A binder for this site on guanylate kinase from Pasteurellaceae faced two kinds of chemistry. The edge of a β-strand offered backbone groups in need of hydrogen-bond partners, while a neighboring helix presented a greasy surface bordered by positive charges. Nothing described here was made or assayed: the structures and the effects on binding are all computed.

Target sequence: MKTIFILPPSREELKKRLVGRGQDSEETIAKRMAEAKSEISHYSEFDYVIVNDDFQQALSELKAILTAERLKLASQEIRHKALIEQLLAK

Starting minibinder, 94 residues: EPYYDFDNAPWSVIGDNGNQIFLKDENDNVLGLYRDGDSDEYNAPLAGDPKKRFRARILEKTKDSIIVRLRDKNGKKYRVKAVPSPDIKIKPAQ

Co-folded model of the target and the binder:
């Protein structure tokens, strides 16, 4: 299992995204900001980190991570076992 | 032109916090669903292909699967069934 953490690009953008979910009180928004900060404090427990500023850039980076993981030798040996056996046959 | 088999390909859910849902197919094509306000609709760009953008709606959601209807800019509709990924987990902070 590989894990990827996606960060907002700034505190201001994090707050904006939290406010945009509803019409919550300032107290509720502050609680959500504190919860988000607590979750972000665990960033170093993840295998990868992406900053989600531009949606397409972040998605392209996510795809790049997935592609790189798929291309690891251990994975490719399993996926292409028949081909490798064919190429190594007599 | 890359081939995308939305209706027949296996998809997996690699991240879901309600407002952002990330799906991948077996070739690691990634569909990012970004909730439009508090509605039941999402903007759904496809990774690495800015010309392929969809509107998405969740048709059914259980702990075991999600069914999403995609609609492209021409109005063509696709159905994606995705199950939780065993290999990759994404945590959107928001």
């Amino acid at each position: 299992m590989k894990t990827i953490f996606i960060l907002p690009p700034s505190r201001e953008e994090l707050k904006k995204r939290l406010v945009g979910r509803g019409q919550d009180s300032e107290e509720t928004i502050a609680k959500r900001m504190a919860e988000a900060k607590s979750e972000i404090s665990h960033y170093s427990e993840f295998d990868y980190v992406i900053v989600n500023d531009d949606f397409q850039q972040a998605l392209s980076e996510l795809k790049a991570i997935l592609t790189a993981e798929r291309l690891k030798l251990a994975s490719q040996e399993i996926r292409h076992k028949a081909l490798i056996e064919q190429l190594l046959a007599k | 032109e890359p081939y995308y088999d939305f209706d027949n390909a296996p998809w997996s859910v690699i991240g879901d916090n309600g407002n952002q849902i990330f799906l991948k197919d077996e070739n690691d094509n990634v569909l990012g669903l970004y909730r439009d306000g508090d509605s039941d609709e999402y903007n759904a760009p496809l990774a690495g292909d800015p010309k392929k953008r969809f509107r998405a709606r969740i048709l059914e959601k259980t702990k075991d699967s999600i069914i999403v209807r995609l609609r492209d800019k021409n109005g063509k509709k696709y159905r994606v069934k995705a199950v939780p990924s065993p290999d990759i987990k994404i945590k959107p902070a928001q």

In the starting model, the binder's strand 8 and its flanking loops paired with the backbone of target K2, I4 and I6. Binder F22, V30, P45, A47, I88 and I90 covered the hydrophobic surface around target L59, L62 and L66, and binder D28 formed a salt bridge with target R70. Each variant was built on, and compared with, the best design up to that point, called the working design.

The first variant combined Y34Q in strand 3 with D38A in a loop, and the predicted effect was positive. Glutamine kept the tyrosine's contact with target F55, while alanine largely withdrew from target R21. Binder F22 and P45 now also reached F55, and binder E26 gained a backbone hydrogen bond to target R70. Removing a bulky ring may have let its neighbors settle around F55, though neither change was isolated. Both entered the working design.

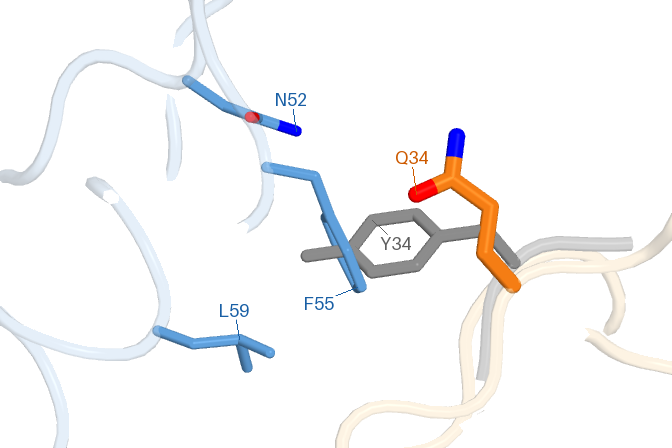
Y34Q near target N52, F55 and L59, with the old side chain in gray, the new one in orange and target residues in blue. Dashes in these pictures mark polar contacts in a single prediction; the text goes by what most predictions agree on, which may be fewer bonds.

G32Q in strand 3, paired with P50S in a loop, underperformed in silico and was dropped. Glutamine pressed against target F55 and L59, which glycine had only grazed, and position 50 stayed marginal to target Q56. However, binder F22 lost both F55 and L59, and the E26 hydrogen bond disappeared. A polar side chain may have crowded out a better hydrophobic partner, although losing the proline could also have mattered.

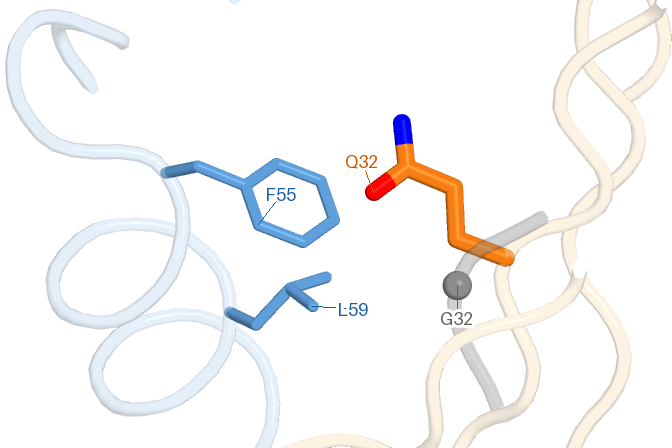
G32Q beside target F55 and L59.

K91R, in strand 8, left predicted affinity essentially unchanged. Arginine made the same backbone hydrogen bonds to target I4 and I6 and lay against target F5 and F46, as lysine had. Binder A93 slipped off F5, and the lysine was retained.

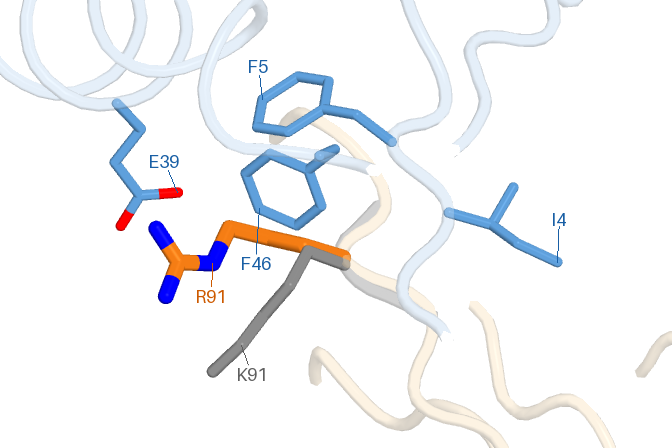
K91R with target I4, F5, E39 and F46.

With K24R in strand 2 and N29S in strand 3, the design scored about level, so neither was adopted. Arginine rested on target L66 just as lysine did. The shorter serine gave up asparagine's hydrogen bond to target K63, suggesting that this bond contributed little.

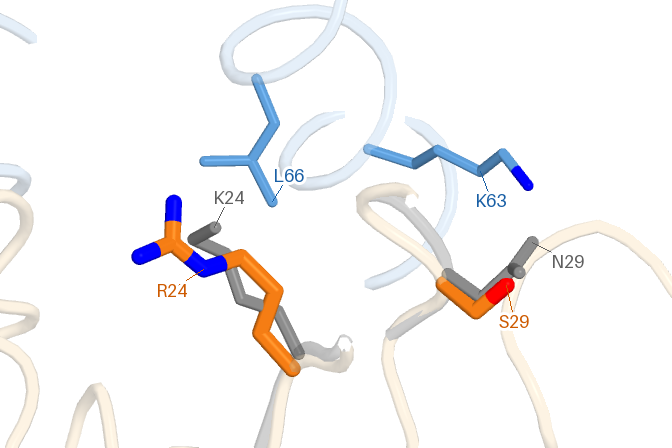
K24R and N29S near target K63 and L66.

D28E, in strand 3, had a neutral predicted effect. Glutamate kept the salt bridge to target R70 and the contact with L66, adding a contact with target T67 and a backbone hydrogen bond to target K63. Meanwhile, binder E26 lost its bond to R70. Either acid seemed to suit this basic patch, and aspartate stayed.

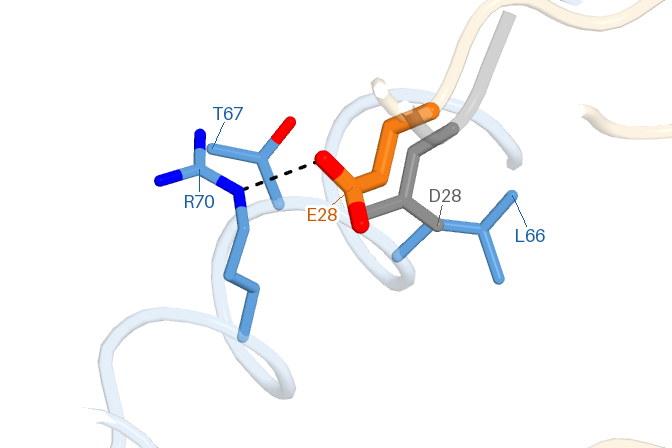
D28E with target L66, T67 and R70.

Combining D28E with Q94M at the binder's C-terminus also made no clear predicted difference. Glutamate repeated the same gains and loss. Methionine kept glutamine's contacts with target L14 and L18 but not R17, so a greasier tail brought no evident benefit. The pair was set aside.

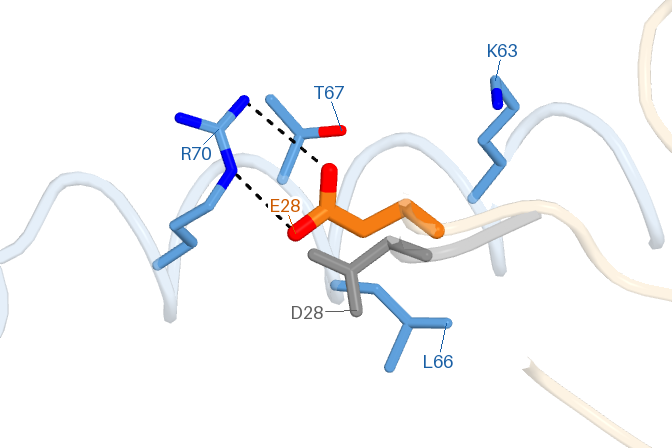
D28E among target K63, L66, T67 and R70.

Q20M, in strand 2, increased predicted affinity. Glutamine had only skimmed target N52 and F55, whereas methionine settled against the F55 ring. A flexible, nonpolar side chain probably suited that aromatic surface better than an amide, which is costly to remove from water. Although binder K24 lost contact with target L66, the change was carried forward.

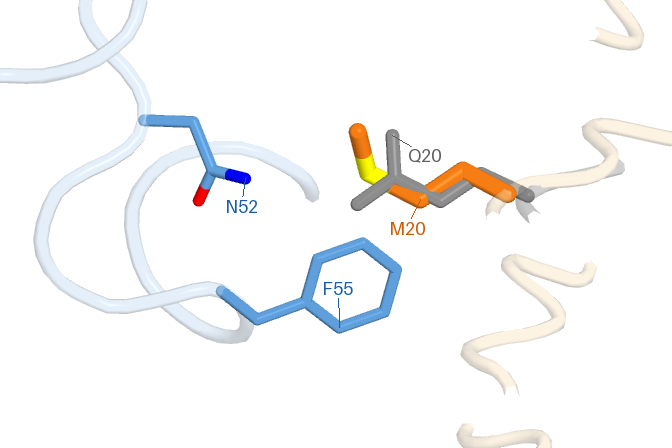
Q20M next to target N52 and F55.

Next came K91M, which performed much like the working design in silico. In the current model, lysine formed a salt bridge with target E39. Methionine lost that partner but preserved the backbone bonds to target I4 and I6 and the contacts with F5 and F46. The charge therefore looked dispensable, though nothing favored replacing it.

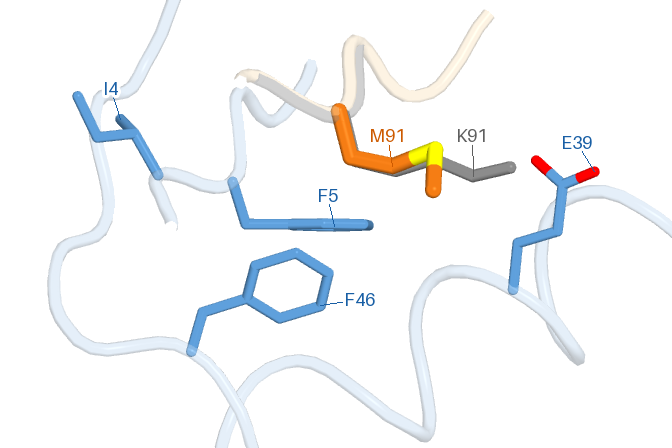
K91M with target I4, F5, E39 and F46.

L33Q in strand 3 together with K89T in strand 8 gave a far poorer predicted binder, and both were discarded. Leucine had only brushed target F55, while the lysine's backbone had bonded to target K2 and I4. The variant could not be placed reliably on the target, leaving no new contacts to interpret. Glutamine may have unsettled the binder's fold, or threonine the strand pairing, but the cause remained unresolved.

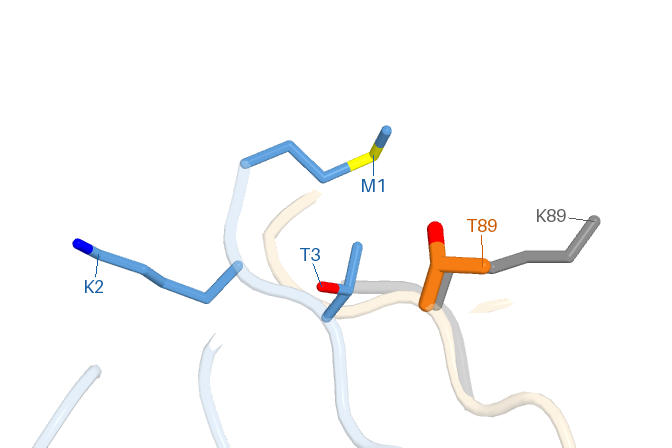
K89T near target M1, K2 and T3.

Predicted affinity held steady with D87E, in the loop before strand 8, and K91A. Position 87 kept its backbone bond to target K2. Alanine lost target E39 but maintained the strand pairing and still touched target F5 and F46, pointing to the backbone as the main contribution at 91. Binder K24 and V30 regained contacts along the target helix, but the working design stood.

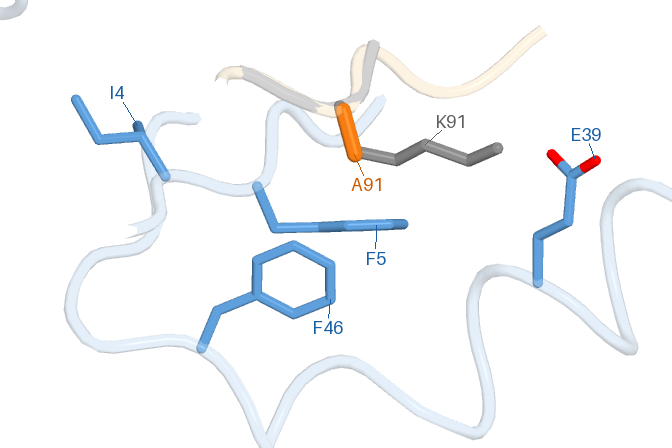
K91A with target I4, F5, E39 and F46.

I88L and K91M, both in strand 8, scored on a par with the working design and were not kept. Leucine preserved isoleucine's contact with target L66 and also reached target K2. Methionine again traded away the salt bridge to target E39 while leaving the strand pairing intact.

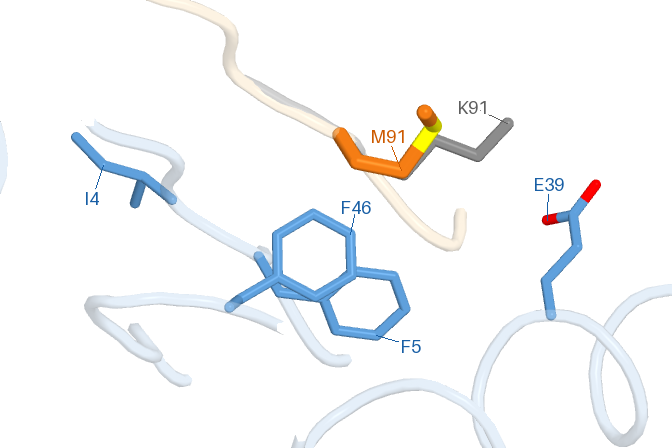
K91M alongside target I4, F5, E39 and F46.

A variant carrying I14L in strand 1 and P92T in strand 8 outperformed the working design in silico and replaced it. The binder's new leucine came within grazing distance of target L62 and L66, where isoleucine had made no consistent contact. Threonine lightly touched target I6, as proline had, and also E39, while binder Q94 lost target L14. These faint contacts did not explain the gain. Threonine generally suits a β-strand better than proline, but the credit could not be divided between the changes.

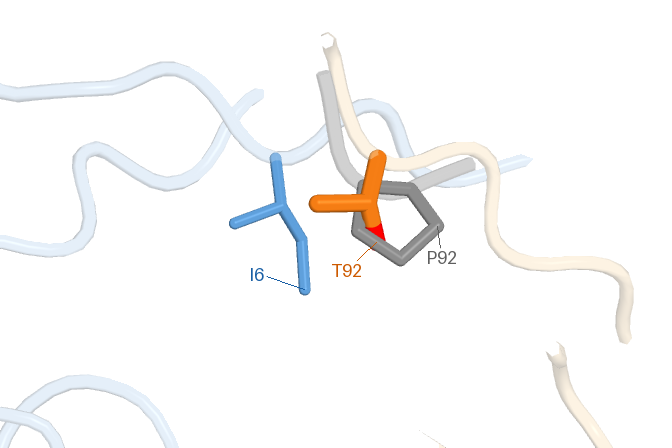
P92T beside target I6.

M20F with A93V, in the loop after strand 8, produced no clear shift in predicted affinity. Phenylalanine lay against target F55, which methionine only grazed in the latest model. Valine kept the backbone bond to target I6 and the contact with I40, and added target F5 and A36. Binder N19 lost target R21. The extra hydrophobic bulk brought no net advantage and was not retained.

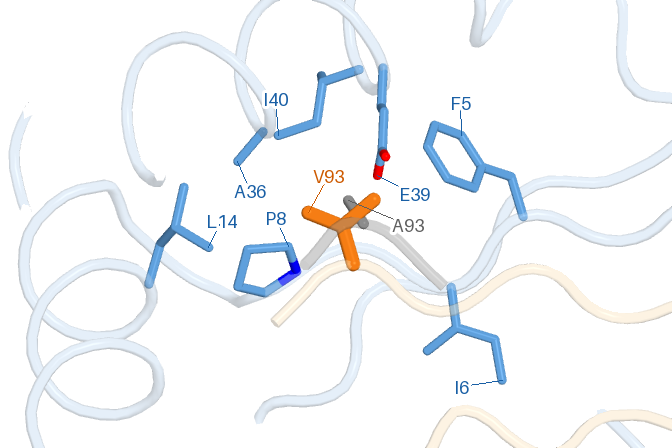
A93V among target F5, I6, P8, A36, E39 and I40.

The predicted effect of R53A in strand 5 with A93E was neutral, and the working design remained. Alanine removed a faint contact with target Q56. Glutamate lost the I6 backbone bond and the I40 contact, lying instead against target A36 and the like-charged E39. Elsewhere, binder L46 gained a backbone bond to Q56, while binder P45 left Q56 and D28 lost its bond to target K63. The contacts did not reveal why the apparent charge clash was tolerated.

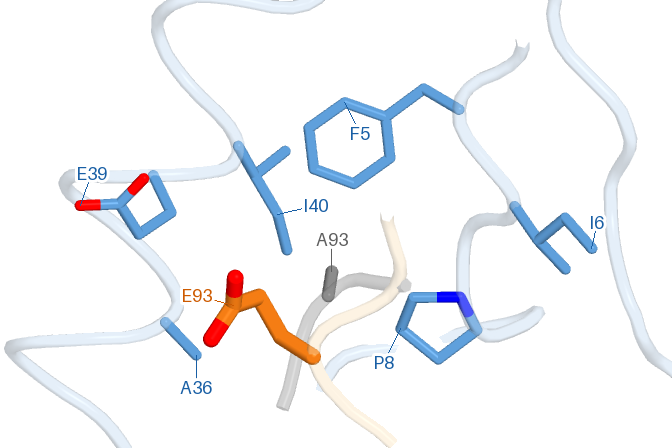
A93E among target F5, I6, A36, E39 and I40.

Two loop changes, E26K and D87M, made neither a better nor a poorer predicted binder. Lysine lost the backbone bond to target R70, plausibly because both side chains were positive. Methionine still bonded to target K2 through its backbone, which needed no particular side chain. Binder D28 and K91 lost their links to target K63 and E39, respectively. Neither change was kept.

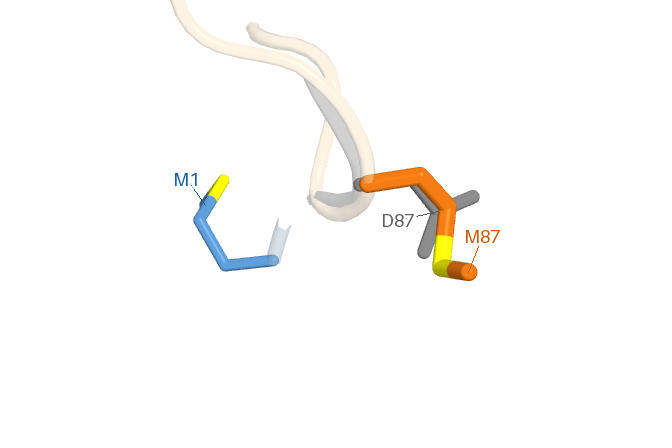
D87M near target M1.

N17E, in a binder loop, scored about the same and was passed over. Asparagine had just reached target R21, but glutamate made no lasting contact despite its complementary charge. Binder N19 also left R21, and binder K91 left target E39, suggesting that these peripheral contacts carried little weight.

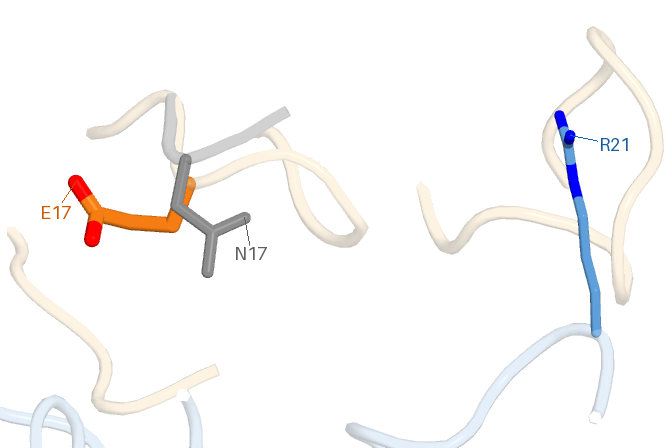
N17E near target R21.

R53N with K91A left predicted affinity where it was, and the pair was not adopted. Asparagine lost the arginine's slight contact with target Q56, while alanine again preserved the strand pairing without target E39. The backbones of binder L46 and G48 gained hydrogen bonds to Q56, perhaps offsetting the loss of binder P45's contact there and of D28's bond to target K63.

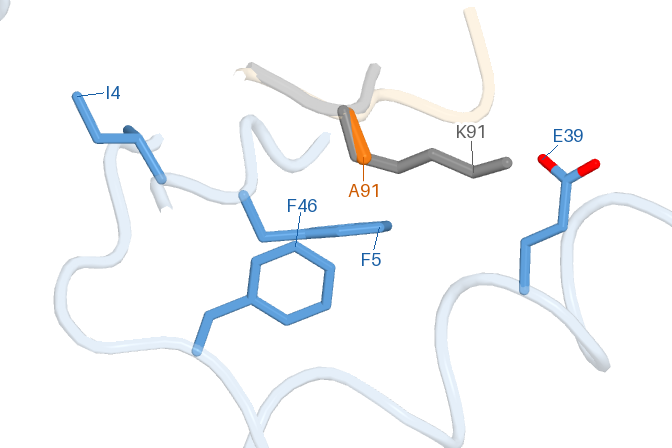
K91A beside target I4, F5, E39 and F46.

The best design overall carried I14L, Q20M, Y34Q, D38A and P92T. It was a far better predicted binder than the start, with a confidently modelled interface.

Final sequence: EPYYDFDNAPWSVLGDNGNMIFLKDENDNVLGLQRDGASDEYNAPLAGDPKKRFRARILEKTKDSIIVRLRDKNGKKYRVKAVPSPDIKIKTAQ

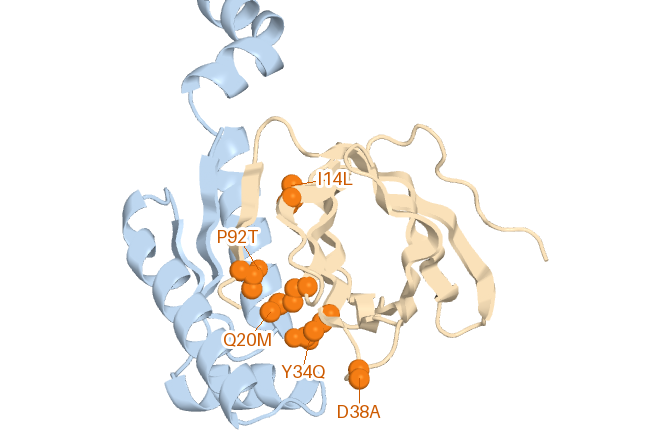
The final complex, with the target in pale blue, the binder in pale orange and side chains that differ from the start as orange spheres.

For this target, the predictions favored a binder strand paired with target K2, I4 and I6 through the backbones of binder positions 87, 89, 91 and 93. Side chains were flexible at 87 and especially 91, where lysine, arginine, methionine and alanine all served. Beside that strand, the modelled interface relied on nonpolar residues: binder F22, P45, A47, I88 and I90 covered target I4, I6, F55, L59, L62 and L66. An acid of either length at binder 28 complemented target R70.

The predictions also favored a nonpolar side chain at binder 20, facing target F55, and the paired changes Y34Q with D38A and I14L with P92T. They argued against G32Q with P50S, which pulled binder F22 away from its hydrophobic partners, and most strongly against L33Q with K89T. Extra bulk or charge at the rim brought no predicted gain, so the safer course was to preserve the strand pairing and keep the hydrophobic patch closely covered.